Engineer: The target is the bacterial nucleoid-associated protein Cflav_PD1545: MSSIGKLMKQAARMQQQMEEIQAQLAARTVEATSGGGAVKVVARCDGTLASIKVDPQALNPADAQLVEDMILTATNQALAQAKDISNKEMGKVTSGFNLPGLT

The starting antibody Fv is: VH: QVHLVQSGAEVKKPGASVKVSCKASGYTSSFSVIHWVRQAPGQRLEWMGWIIPNFDLTRYSQKFQDRVTITRDTSASTAYMELSSLRSEDTAVYYCALWLYLTDDGAKAIWGQGTMVTVSS VL: DIVMTQSPDSLAVSLGERATINCKSSQNLLRSSNQENYLAWYQQKPGQPPKLLFYWASIRASGVPDRFSGSGSGTDFTLTISSLQAEDVAVYYCHQLFSHNTTFGGGTKVEIK

Predicted starting complex, target first:
Amino acid sequence: MSSIGKLMKQAARMQQQMEEIQAQLAARTVEATSGGGAVKVVARCDGTLASIKVDPQALNPADAQLVEDMILTATNQALAQAKDISNKEMGKVTSGFNLPGLT
Amino acid sequence: QVHLVQSGAEVKKPGASVKVSCKASGYTSSFSVIHWVRQAPGQRLEWMGWIIPNFDLTRYSQKFQDRVTITRDTSASTAYMELSSLRSEDTAVYYCALWLYLTDDGAKAIWGQGTMVTVSS
Amino acid sequence: DIVMTQSPDSLAVSLGERATINCKSSQNLLRSSNQENYLAWYQQKPGQPPKLLFYWASIRASGVPDRFSGSGSGTDFTLTISSLQAEDVAVYYCHQLFSHNTTFGGGTKVEIK
């Protein structure tokens, strides 16, 4: 097998593994809450949001900023958890393997 | 053909941050690894980290991990390297690169033109 | 970190003569899983980015002239220019890609005697 052929096989194998993990991450979710559970945010491990739920008892027309702050807090926490999971799972494929910038 | 075009030279004071961009033009594969490397005047090349933009996955040099952040904007085909808490020792040319890019004729490296960052009091 | 030590620091060679550049790593660069040495060679001219010459120690990159050769394995590697040309005046670097924290040699400046 030529040196180019070996490199192409190595790059293709890694790319396939990364794509498989990315598909798994898109189906995997994490959640975070704020306000003692008044707000719950579910994020996908691909960095998108799946849902935001607000307890109706937390809706206060006189203080919308409180609800907005709770949403922001839970959203940032859920996305941070999703990113950590993504990094760990992708890291398993790249551990010990040096990428030459191929696909 | 693939080209990496970097942002222009920067002059910074100690303690500031710098963000260098690296735009890929021409065809690139969906799976690419962009490396960041610097070279201080008269010194050897130093690897800083890499990003796989399609997966937003990064790795950092142990030396730089506390001060470097590598990001991307996939819609703009652009990677970014930000170095914080600058010191005079950070004066260098900063490169982005695709180290081993496969072509029909063999492998090569694609390097950006370099970005000079000068840190002076 | 894997330390890469190049020798000599500078080298003056007459046109048409052989130039030999050595690179030693502090650790074995041969990966057992694929039997490849994770070492690259680069040529850098003033004011330019590096140009890849060899990867996997001995595999010539695209567009590299036949007068260049890369050899060695494990911890000891050599870049040879069999017949130095004027355009070969540059600094040459070795680069280990065995570890995630990749490192470069200190460089060897090649000049015409």
């Amino acid at each position: 097998m030529s040196s180019i052929g070996k490199l192409m096989k190595q790059a293709a194998r890694m790319q396939q593994q990364m794509e498989e993990i990315q598909a798994q991450l898109a189906a995997r979710t994490v959640e975070a809450t704020s306000g003692g559970g008044a707000v719950k945010v579910v994020a996908r491990c691909d960095g998108t949001l799946a849902s935001i739920k607000v307890d109706p008892q937390a809706l206060n027309p006189a203080d919308a900023q409180l609800v907005e702050d709770m949403i922001l807090t839970a959203t940032n926490q859920a996305l941070a958890q999703a990113k950590d999971i993504s990094n760990k799972e992708m890291g398993k494929v790249t551990s010990g393997f040096n990428l030459p910038g191929l696909t | 053909q693939v080209h990496l075009v970097q942002s222009g030279a920067e002059v910074k004071k100690p303690g500031a941050s710098v963000k260098v961009s690296c735009k890929a033009s021409g065809y690139t594969s969906s799976f690419s690894v962009i490396h960041w490397v610097r070279q201080a005047p008269g010194q050897r090349l130093e690897w800083m980290g890499w990003i796989i933009p399609n997966f937003d996955l990064t790795r950092y040099s142990q030396k730089f991990q506390d001060r470097v952040t590598i990001t991307r904007d996939t819609s703009a085909s652009t990677a970014y390297m930000e170095l914080s808490s600058l010191r005079s020792e950070d004066t260098a040319v900063y490169y982005c690169a695709l180290w081993l890019y496969l072509t029909d004729d063999g492998a090569k490296a694609i390097w950006g033109q370099g970005t000079m960052v000068t840190v002076s009091s | 970190d894997i330390v890469m030590t190049q020798s000599p620091d500078s080298l003056a060679v007459s046109l048409g003569e052989r130039a030999t550049i050595n690179c030693k790593s502090s650790q074995n660069l041969l990966r057992s899983s694929n039997q490849e040495n994770y070492l690259a060679w680069y040529q850098q001219k003033p004011g330019q980015p590096p140009k890849l010459l060899f990867y996997w120690a001995s595999i010539r990159a695209s567009g590299v002239p036949d007068r260049f050769s890369g050899s060695g394995s494990g911890t000891d590697f050599t870049l040879t220019i069999s017949s130095l040309q004027a355009e070969d005046v540059a600094v040459y670097y070795c680069h280990q890609l065995f570890s995630h924290n990749t490192t470069f040699g200190g460089g060897t400046k090649v000049e015409i005697k």

Where does it sit?

Analyst: All structures and binding effects here are model predictions, with no experiment behind them. Numbering is sequential along each chain; binder residues carry VH or VL, and the rest are the target's. The Fv covers helical residues including Leu7, Met18 and Met90, plus the tail around Leu102.

Engineer: What about tyrosine in place of VH Phe55, with glycine in place of VH Asp56?

Analyst: VH Phe55 lies against Met18, Glu19, Gln22 and Met90, while VH Asp56 forms a salt bridge with Lys83. Predicted affinity falls, and no reliable pose emerges. Burying a hydroxyl or losing the charge pair could be responsible.

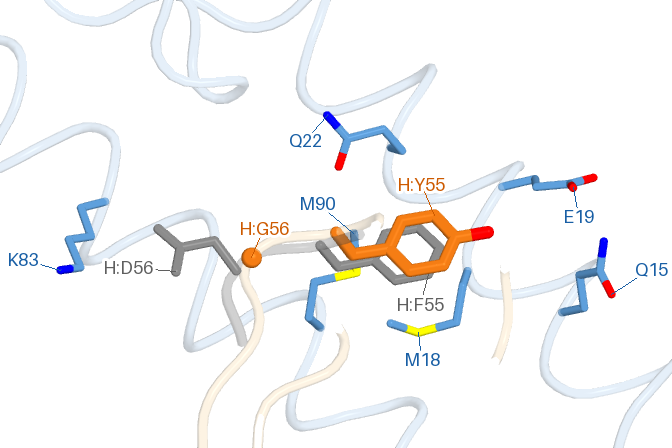
Tyrosine in place of VH Phe55 and glycine in place of VH Asp56 near Met18 and Lys83, with old side chains gray, new ones orange and target residues blue. Here and below, any dashes link polar atoms that lie close in one sampled model; the discussion ignores those that don't recur across predictions.

Engineer: Take arginine in place of VH Ser29, serine in place of VH Phe31, threonine in place of VH Trp50 and phenylalanine in place of VL Tyr55.

Analyst: VH Ser29 has no lasting contact, VH Phe31 nestles among Met14, Gln15, Met18, Leu99 and Leu102, VH Trp50 meets Thr94, and VL Tyr55 meets Leu7. Predicted affinity is lower, with placement uncertain. Removing the large VH rings plausibly costs hydrophobic packing.

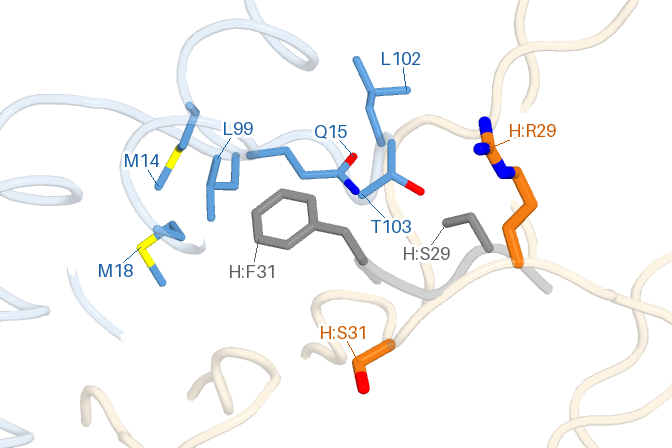
Serine in place of VH Phe31 and arginine in place of VH Ser29, overlaid on the earlier pose near Met14 and Met18.

Engineer: And asparagine in place of VH Ser29, VH Ser32 and VL Trp56, plus glutamine in place of VL Arg31?

Analyst: Only the tryptophan has steady contacts, with Lys6 and Leu7. This variant's predicted affinity falls. Its pose is unresolved, though a small amide probably covers Leu7 poorly.

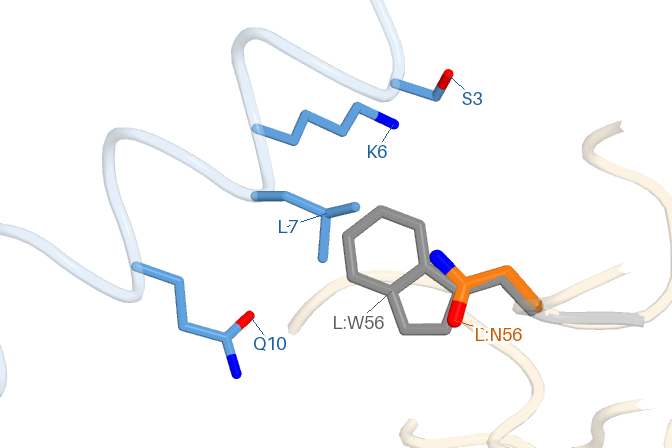
Asparagine in place of VL Trp56, overlaid on the earlier pose near Lys6 and Leu7.

Engineer: Consider alanine in place of VH Ser32, phenylalanine in place of VH Leu100, and arginine in place of both VL Glu36 and VL Tyr55.

Analyst: VH Ser32 is free of the target, VH Leu100 touches Leu7 and Leu102, VL Glu36 pairs with Lys6, and VL Tyr55 rests on Leu7. Predicted affinity falls sharply, leaving no dependable pose. Added positive charge near Lys6 is one possible cause.

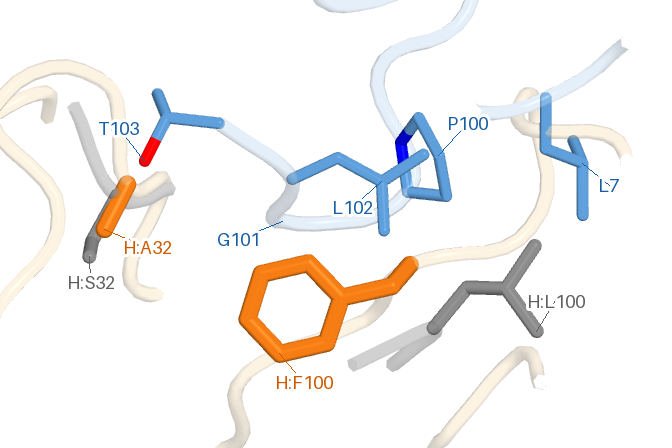
Phenylalanine in place of VH Leu100 and alanine in place of VH Ser32, overlaid on the earlier pose near Leu7 and Leu102.

Engineer: How about tryptophan in place of VH Asp56 and serine in place of VH Leu102?

Analyst: The aspartate bonds to Lys83, and the leucine contacts Leu7 and Met8. Predicted affinity rises, making this the template, the design that subsequent swaps modify. The tryptophan lies against Gly47 and Lys83, while the serine grazes Ile4 and Met8. The pose shifts: VH His35 hydrogen-bonds to the Gly101 backbone, and VH Trp50 and VH Ile52 reach Leu102. A better hold on the tail may explain it, though neither swap can be credited alone.

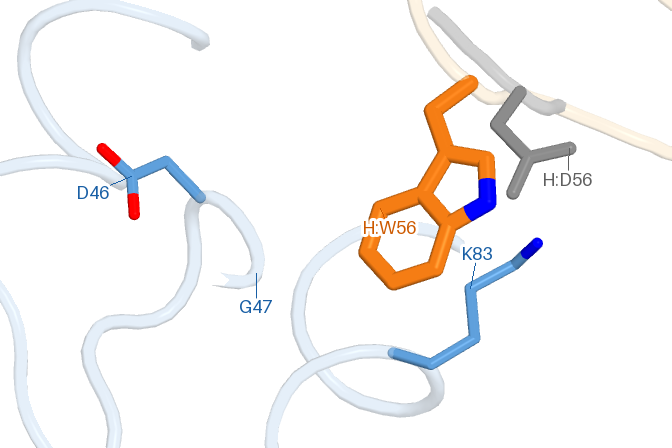
Tryptophan in place of VH Asp56 beside Gly47 and Lys83.

Engineer: What does alanine in place of VH Gly106 do?

Analyst: The glycine skims Ile4 and Leu7. Predicted affinity is essentially unchanged, so the template keeps glycine. The methyl settles on Ile4, but VL loses polar bonds to Lys6 and Asn98, perhaps cancelling the benefit.

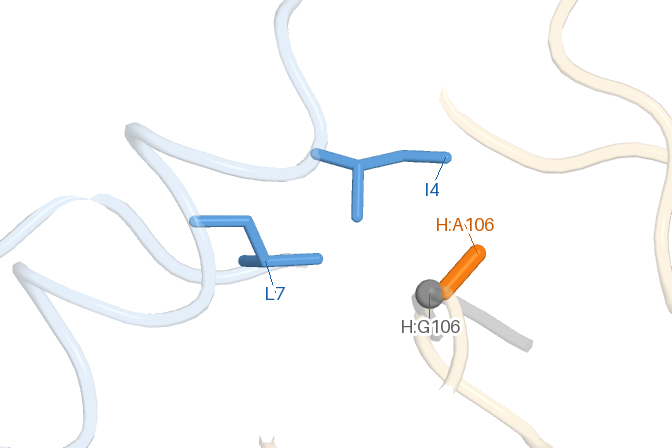
Alanine in place of VH Gly106 near Ile4 and Leu7.

Engineer: Suppose VH gets valine in place of Ile52, methionine in place of Phe55, alanine in place of Thr58 and serine in place of Thr103.

Analyst: VH Ile52 touches Met18 and Leu102, VH Phe55 covers Met18 and Met90, VH Thr58 brushes Asn87, and VH Thr103 meets Met8. Predicted affinity is much lower. The model cannot place this variant convincingly; thinner packing around Met18 may contribute.

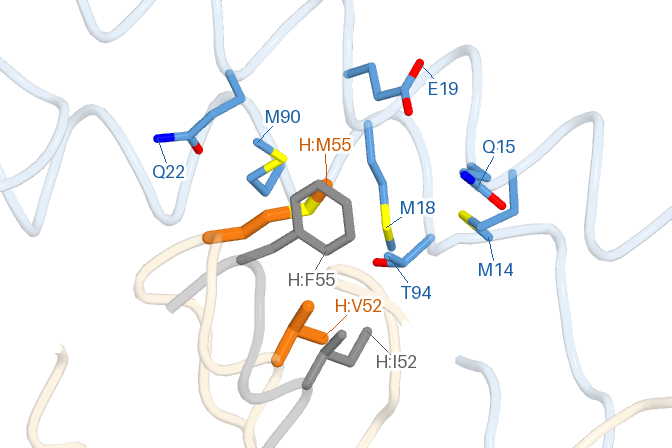
Methionine in place of VH Phe55 and valine in place of VH Ile52 near Met18 and Met90.

Engineer: What of leucine in place of VH Val33 and VL Tyr55, arginine in place of VH Leu57 and phenylalanine in place of VH Tyr101?

Analyst: VH Val33 contacts Leu102, VL Tyr55 contacts Pro100, VH Leu57 meets Asn87 and Met90, and VH Tyr101 spans Leu7, Leu99 and Pro100. Predicted affinity falls. Both new leucines keep those partners, the arginine retains only Met90, and the phenylalanine moves toward Met8, Ala11 and Gln15. The shifted pose breaks the bond from VH His35 to Gly101, a possible cost.

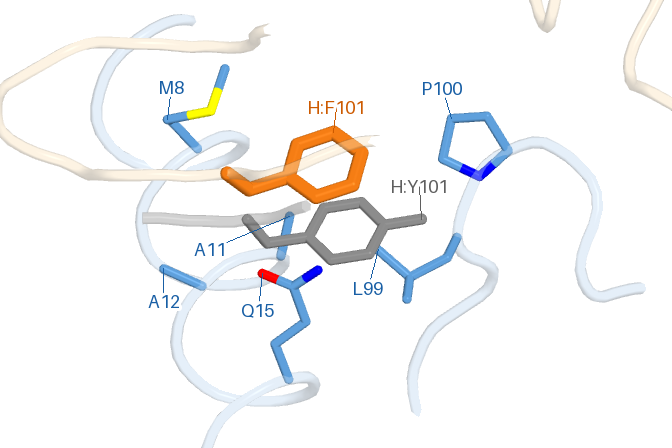
Phenylalanine in place of VH Tyr101 near Met8, Ala11 and Leu99, with the old binder overlaid on the new pose.

Engineer: Now phenylalanine in place of VH Val33, aspartate in place of VH Ile52, glutamine in place of VH Thr58 and valine in place of VL Trp56.

Analyst: The VH residues touch Leu102, Met18 and, faintly, Asn87; the tryptophan covers Lys6, Leu7 and Pro100. Here predicted affinity is lower. The Fv shifts, and although the phenylalanine adds Met18 and Thr103, the aspartate and glutamine hardly engage and the valine keeps only Leu7. A carboxylate probably suits the greasy Met18 patch poorly.

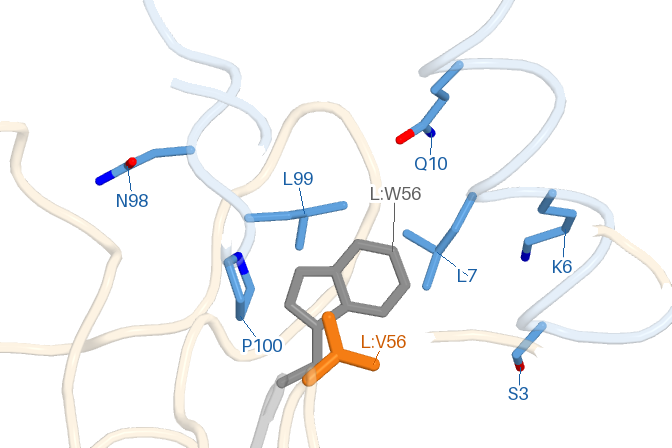
Valine in place of VL Trp56 near Lys6, Leu7 and Pro100.

Engineer: And asparagine in place of VH Phe55, alone?

Analyst: That ring sits against Met18, Glu19, Gln22 and Met90. Predicted affinity falls steeply, and the pose becomes uncertain. This isolates the position: a short polar amide presumably cannot replace a broad ring against methionines.

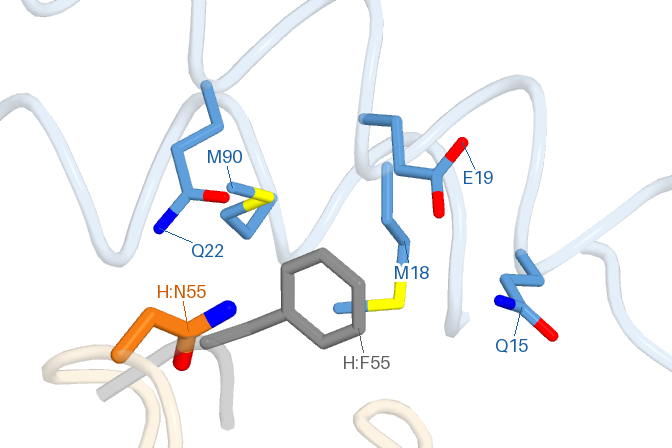
Asparagine in place of VH Phe55, overlaid on the earlier pose near Met18 and Met90.

Engineer: In VH, what about leucine in place of Phe31 and Phe55, glutamine in place of Leu57 and phenylalanine in place of Tyr101?

Analyst: VH Phe31 and VH Phe55 share Met18, VH Leu57 meets Asn87 and Met90, and VH Tyr101 meets Leu7, Leu99 and Pro100. Predicted affinity comes out lower. The new phenylalanine keeps those contacts, and the glutamine bonds to the Asn87 backbone but leaves Met90. VH Leu31 loses Met18 and Leu102, and VH Leu55 loses Glu19 and Gln22, suggesting leucine is too small here.

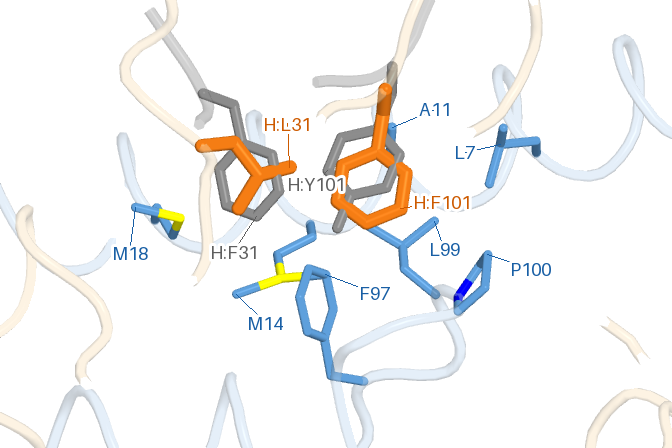
Leucine in place of VH Phe31 and phenylalanine in place of VH Tyr101 near Met14, Leu99 and Pro100.

Engineer: What if leucine in place of VH Phe31 comes with glycine in place of VH Ile52?

Analyst: Both original residues contact Met18 and Leu102. Predicted affinity falls. Neither replacement holds a contact, and the pose moves, taking VH Phe55 off Met18. The hydrophobic cluster seems to need this bulk.

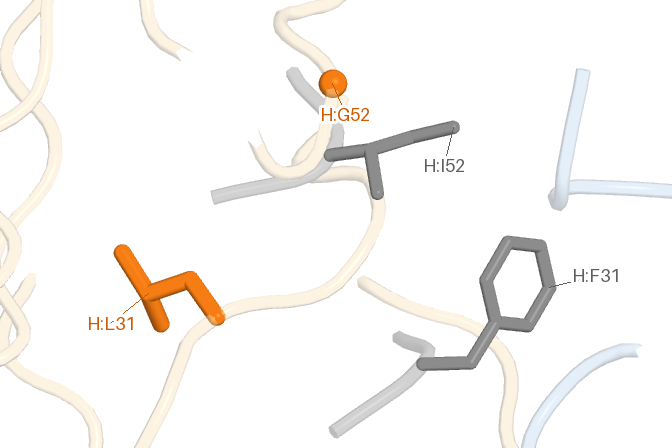
Leucine in place of VH Phe31 and glycine in place of VH Ile52, with the old binder overlaid on the new pose and no target residue close enough to draw.

Engineer: How do phenylalanine in place of VH Trp56 and leucine in place of VL His100 fare?

Analyst: The tryptophan leans on Gly47 and Lys83; the histidine just reaches Thr103. Predicted affinity is far lower. With no trustworthy pose, the contacts cannot show which swap matters.

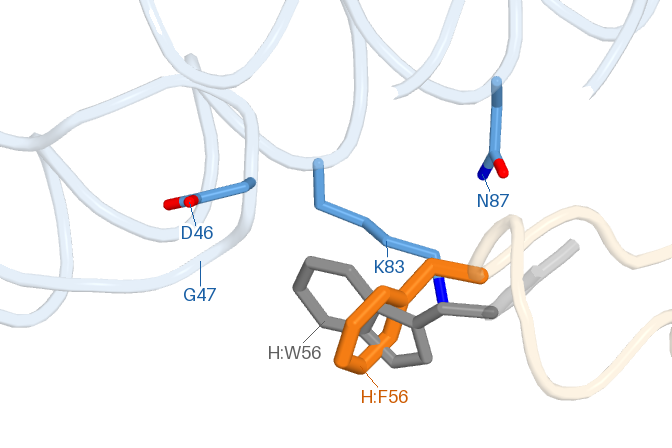
Phenylalanine in place of VH Trp56, overlaid on the earlier pose near Gly47 and Lys83.

Engineer: And histidine in place of VH Leu57?

Analyst: The leucine rests on Asn87 and Met90. Predicted affinity rises greatly, and this becomes the template. Histidine keeps both, adds Met18 and Thr94, and hydrogen-bonds to Asn87 and Thr94. Nearby, the VH Asn54 and VH Thr58 backbones bond to Gln22 and Asn87. A compact polar ring likely suits this mixed surface by packing and bonding at once, which neither arginine nor glutamine managed in their variants.

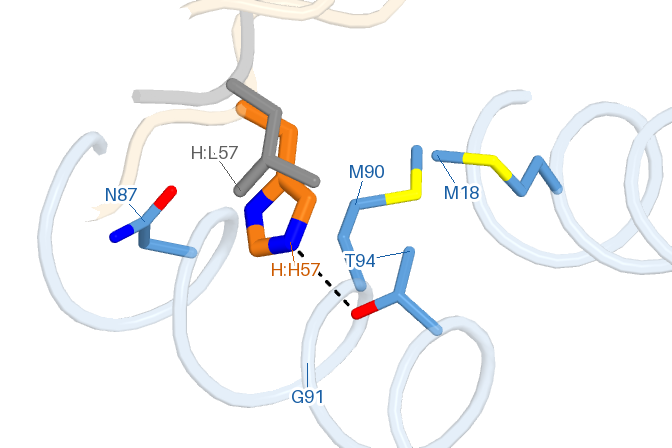
Histidine in place of VH Leu57 among Met18, Asn87, Met90 and Thr94.

Engineer: Take aspartate in place of VH Asn54, proline in place of VH Thr103, leucine in place of VH Ala107 and methionine in place of VL Trp56.

Analyst: VH Asn54 bonds to Gln22 through its backbone, VH Thr103 grazes Ile4 and Met8, VH Ala107 touches Pro100, and VL Trp56 covers Ser3, Leu7 and Pro100. Predicted affinity is higher, so all these swaps enter the template. The aspartate preserves the backbone bond, the proline and leucine make only glancing contact, and the methionine keeps Pro100. Elsewhere, gains and losses are mixed, so the contacts leave the rise unexplained.

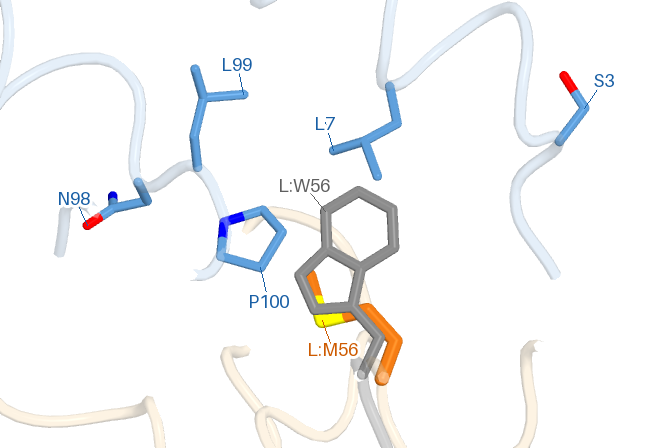
Methionine in place of VL Trp56 near Leu7 and Pro100.

Engineer: What about glutamate in place of VH Phe55 and lysine in place of VL Glu36?

Analyst: The ring touches Gln15, Met18, Glu19, Gln22 and Met90, while VL Glu36 no longer has a steady partner. Predicted affinity falls a long way, without a credible pose. A negative charge among methionines and beside Glu19 is probably unfavorable.

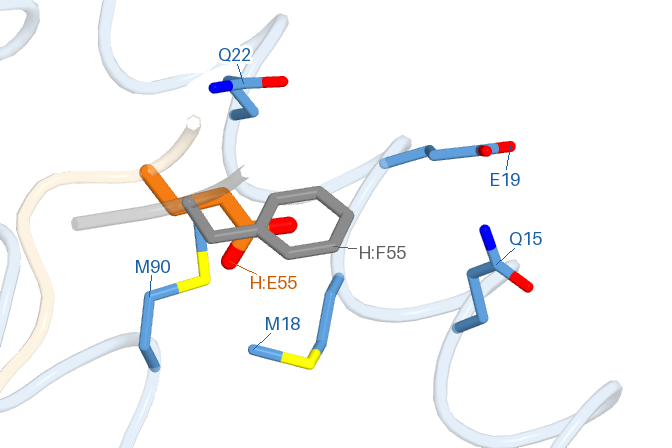
Glutamate in place of VH Phe55, overlaid on the earlier pose near Met18, Glu19 and Met90.

Engineer: Which design is best overall?

Analyst: The one carrying VH Asp54, Trp56, His57, Ser102, Pro103 and Leu107, plus VL Met56. Its interface is confidently modelled, and its predicted affinity is far higher than at the start: VH: QVHLVQSGAEVKKPGASVKVSCKASGYTSSFSVIHWVRQAPGQRLEWMGWIIPDFWHTRYSQKFQDRVTITRDTSASTAYMELSSLRSEDTAVYYCALWLYSPDDGLKAIWGQGTMVTVSS VL: DIVMTQSPDSLAVSLGERATINCKSSQNLLRSSNQENYLAWYQQKPGQPPKLLFYMASIRASGVPDRFSGSGSGTDFTLTISSLQAEDVAVYYCHQLFSHNTTFGGGTKVEIK

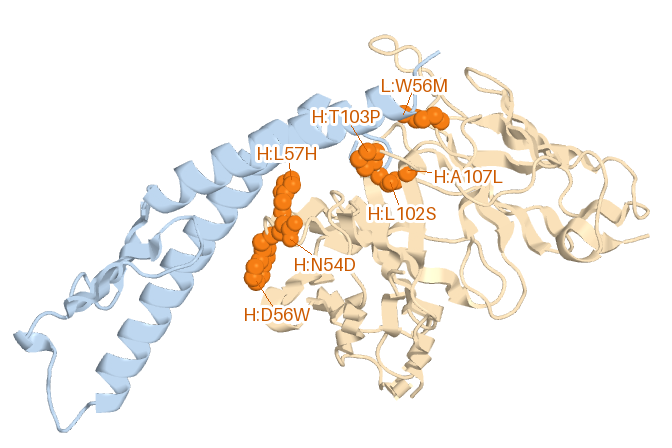
The whole final complex, with the target pale blue, the binder pale orange and side chains that differ from the start as orange spheres.

Engineer: So what does this target want?

Analyst: The predictions favor hydrophobic bulk around Met14, Met18, Met90 and Leu102, supplied by VH Phe31, VH Ile52 and especially VH Phe55. Beside them, they favor a ring that packs and hydrogen-bonds, VH His57, at Asn87 and Thr94. Tryptophan at VH 56 appears to suit Lys83, although it is never changed alone. The tail's backbone takes hydrogen bonds from VH His35, VH Trp50, VH Tyr101 and VL Tyr38. The predictions argue against shrinking the central hydrophobic residues, putting polar or charged groups at VH 55, or loosening that hold on the tail.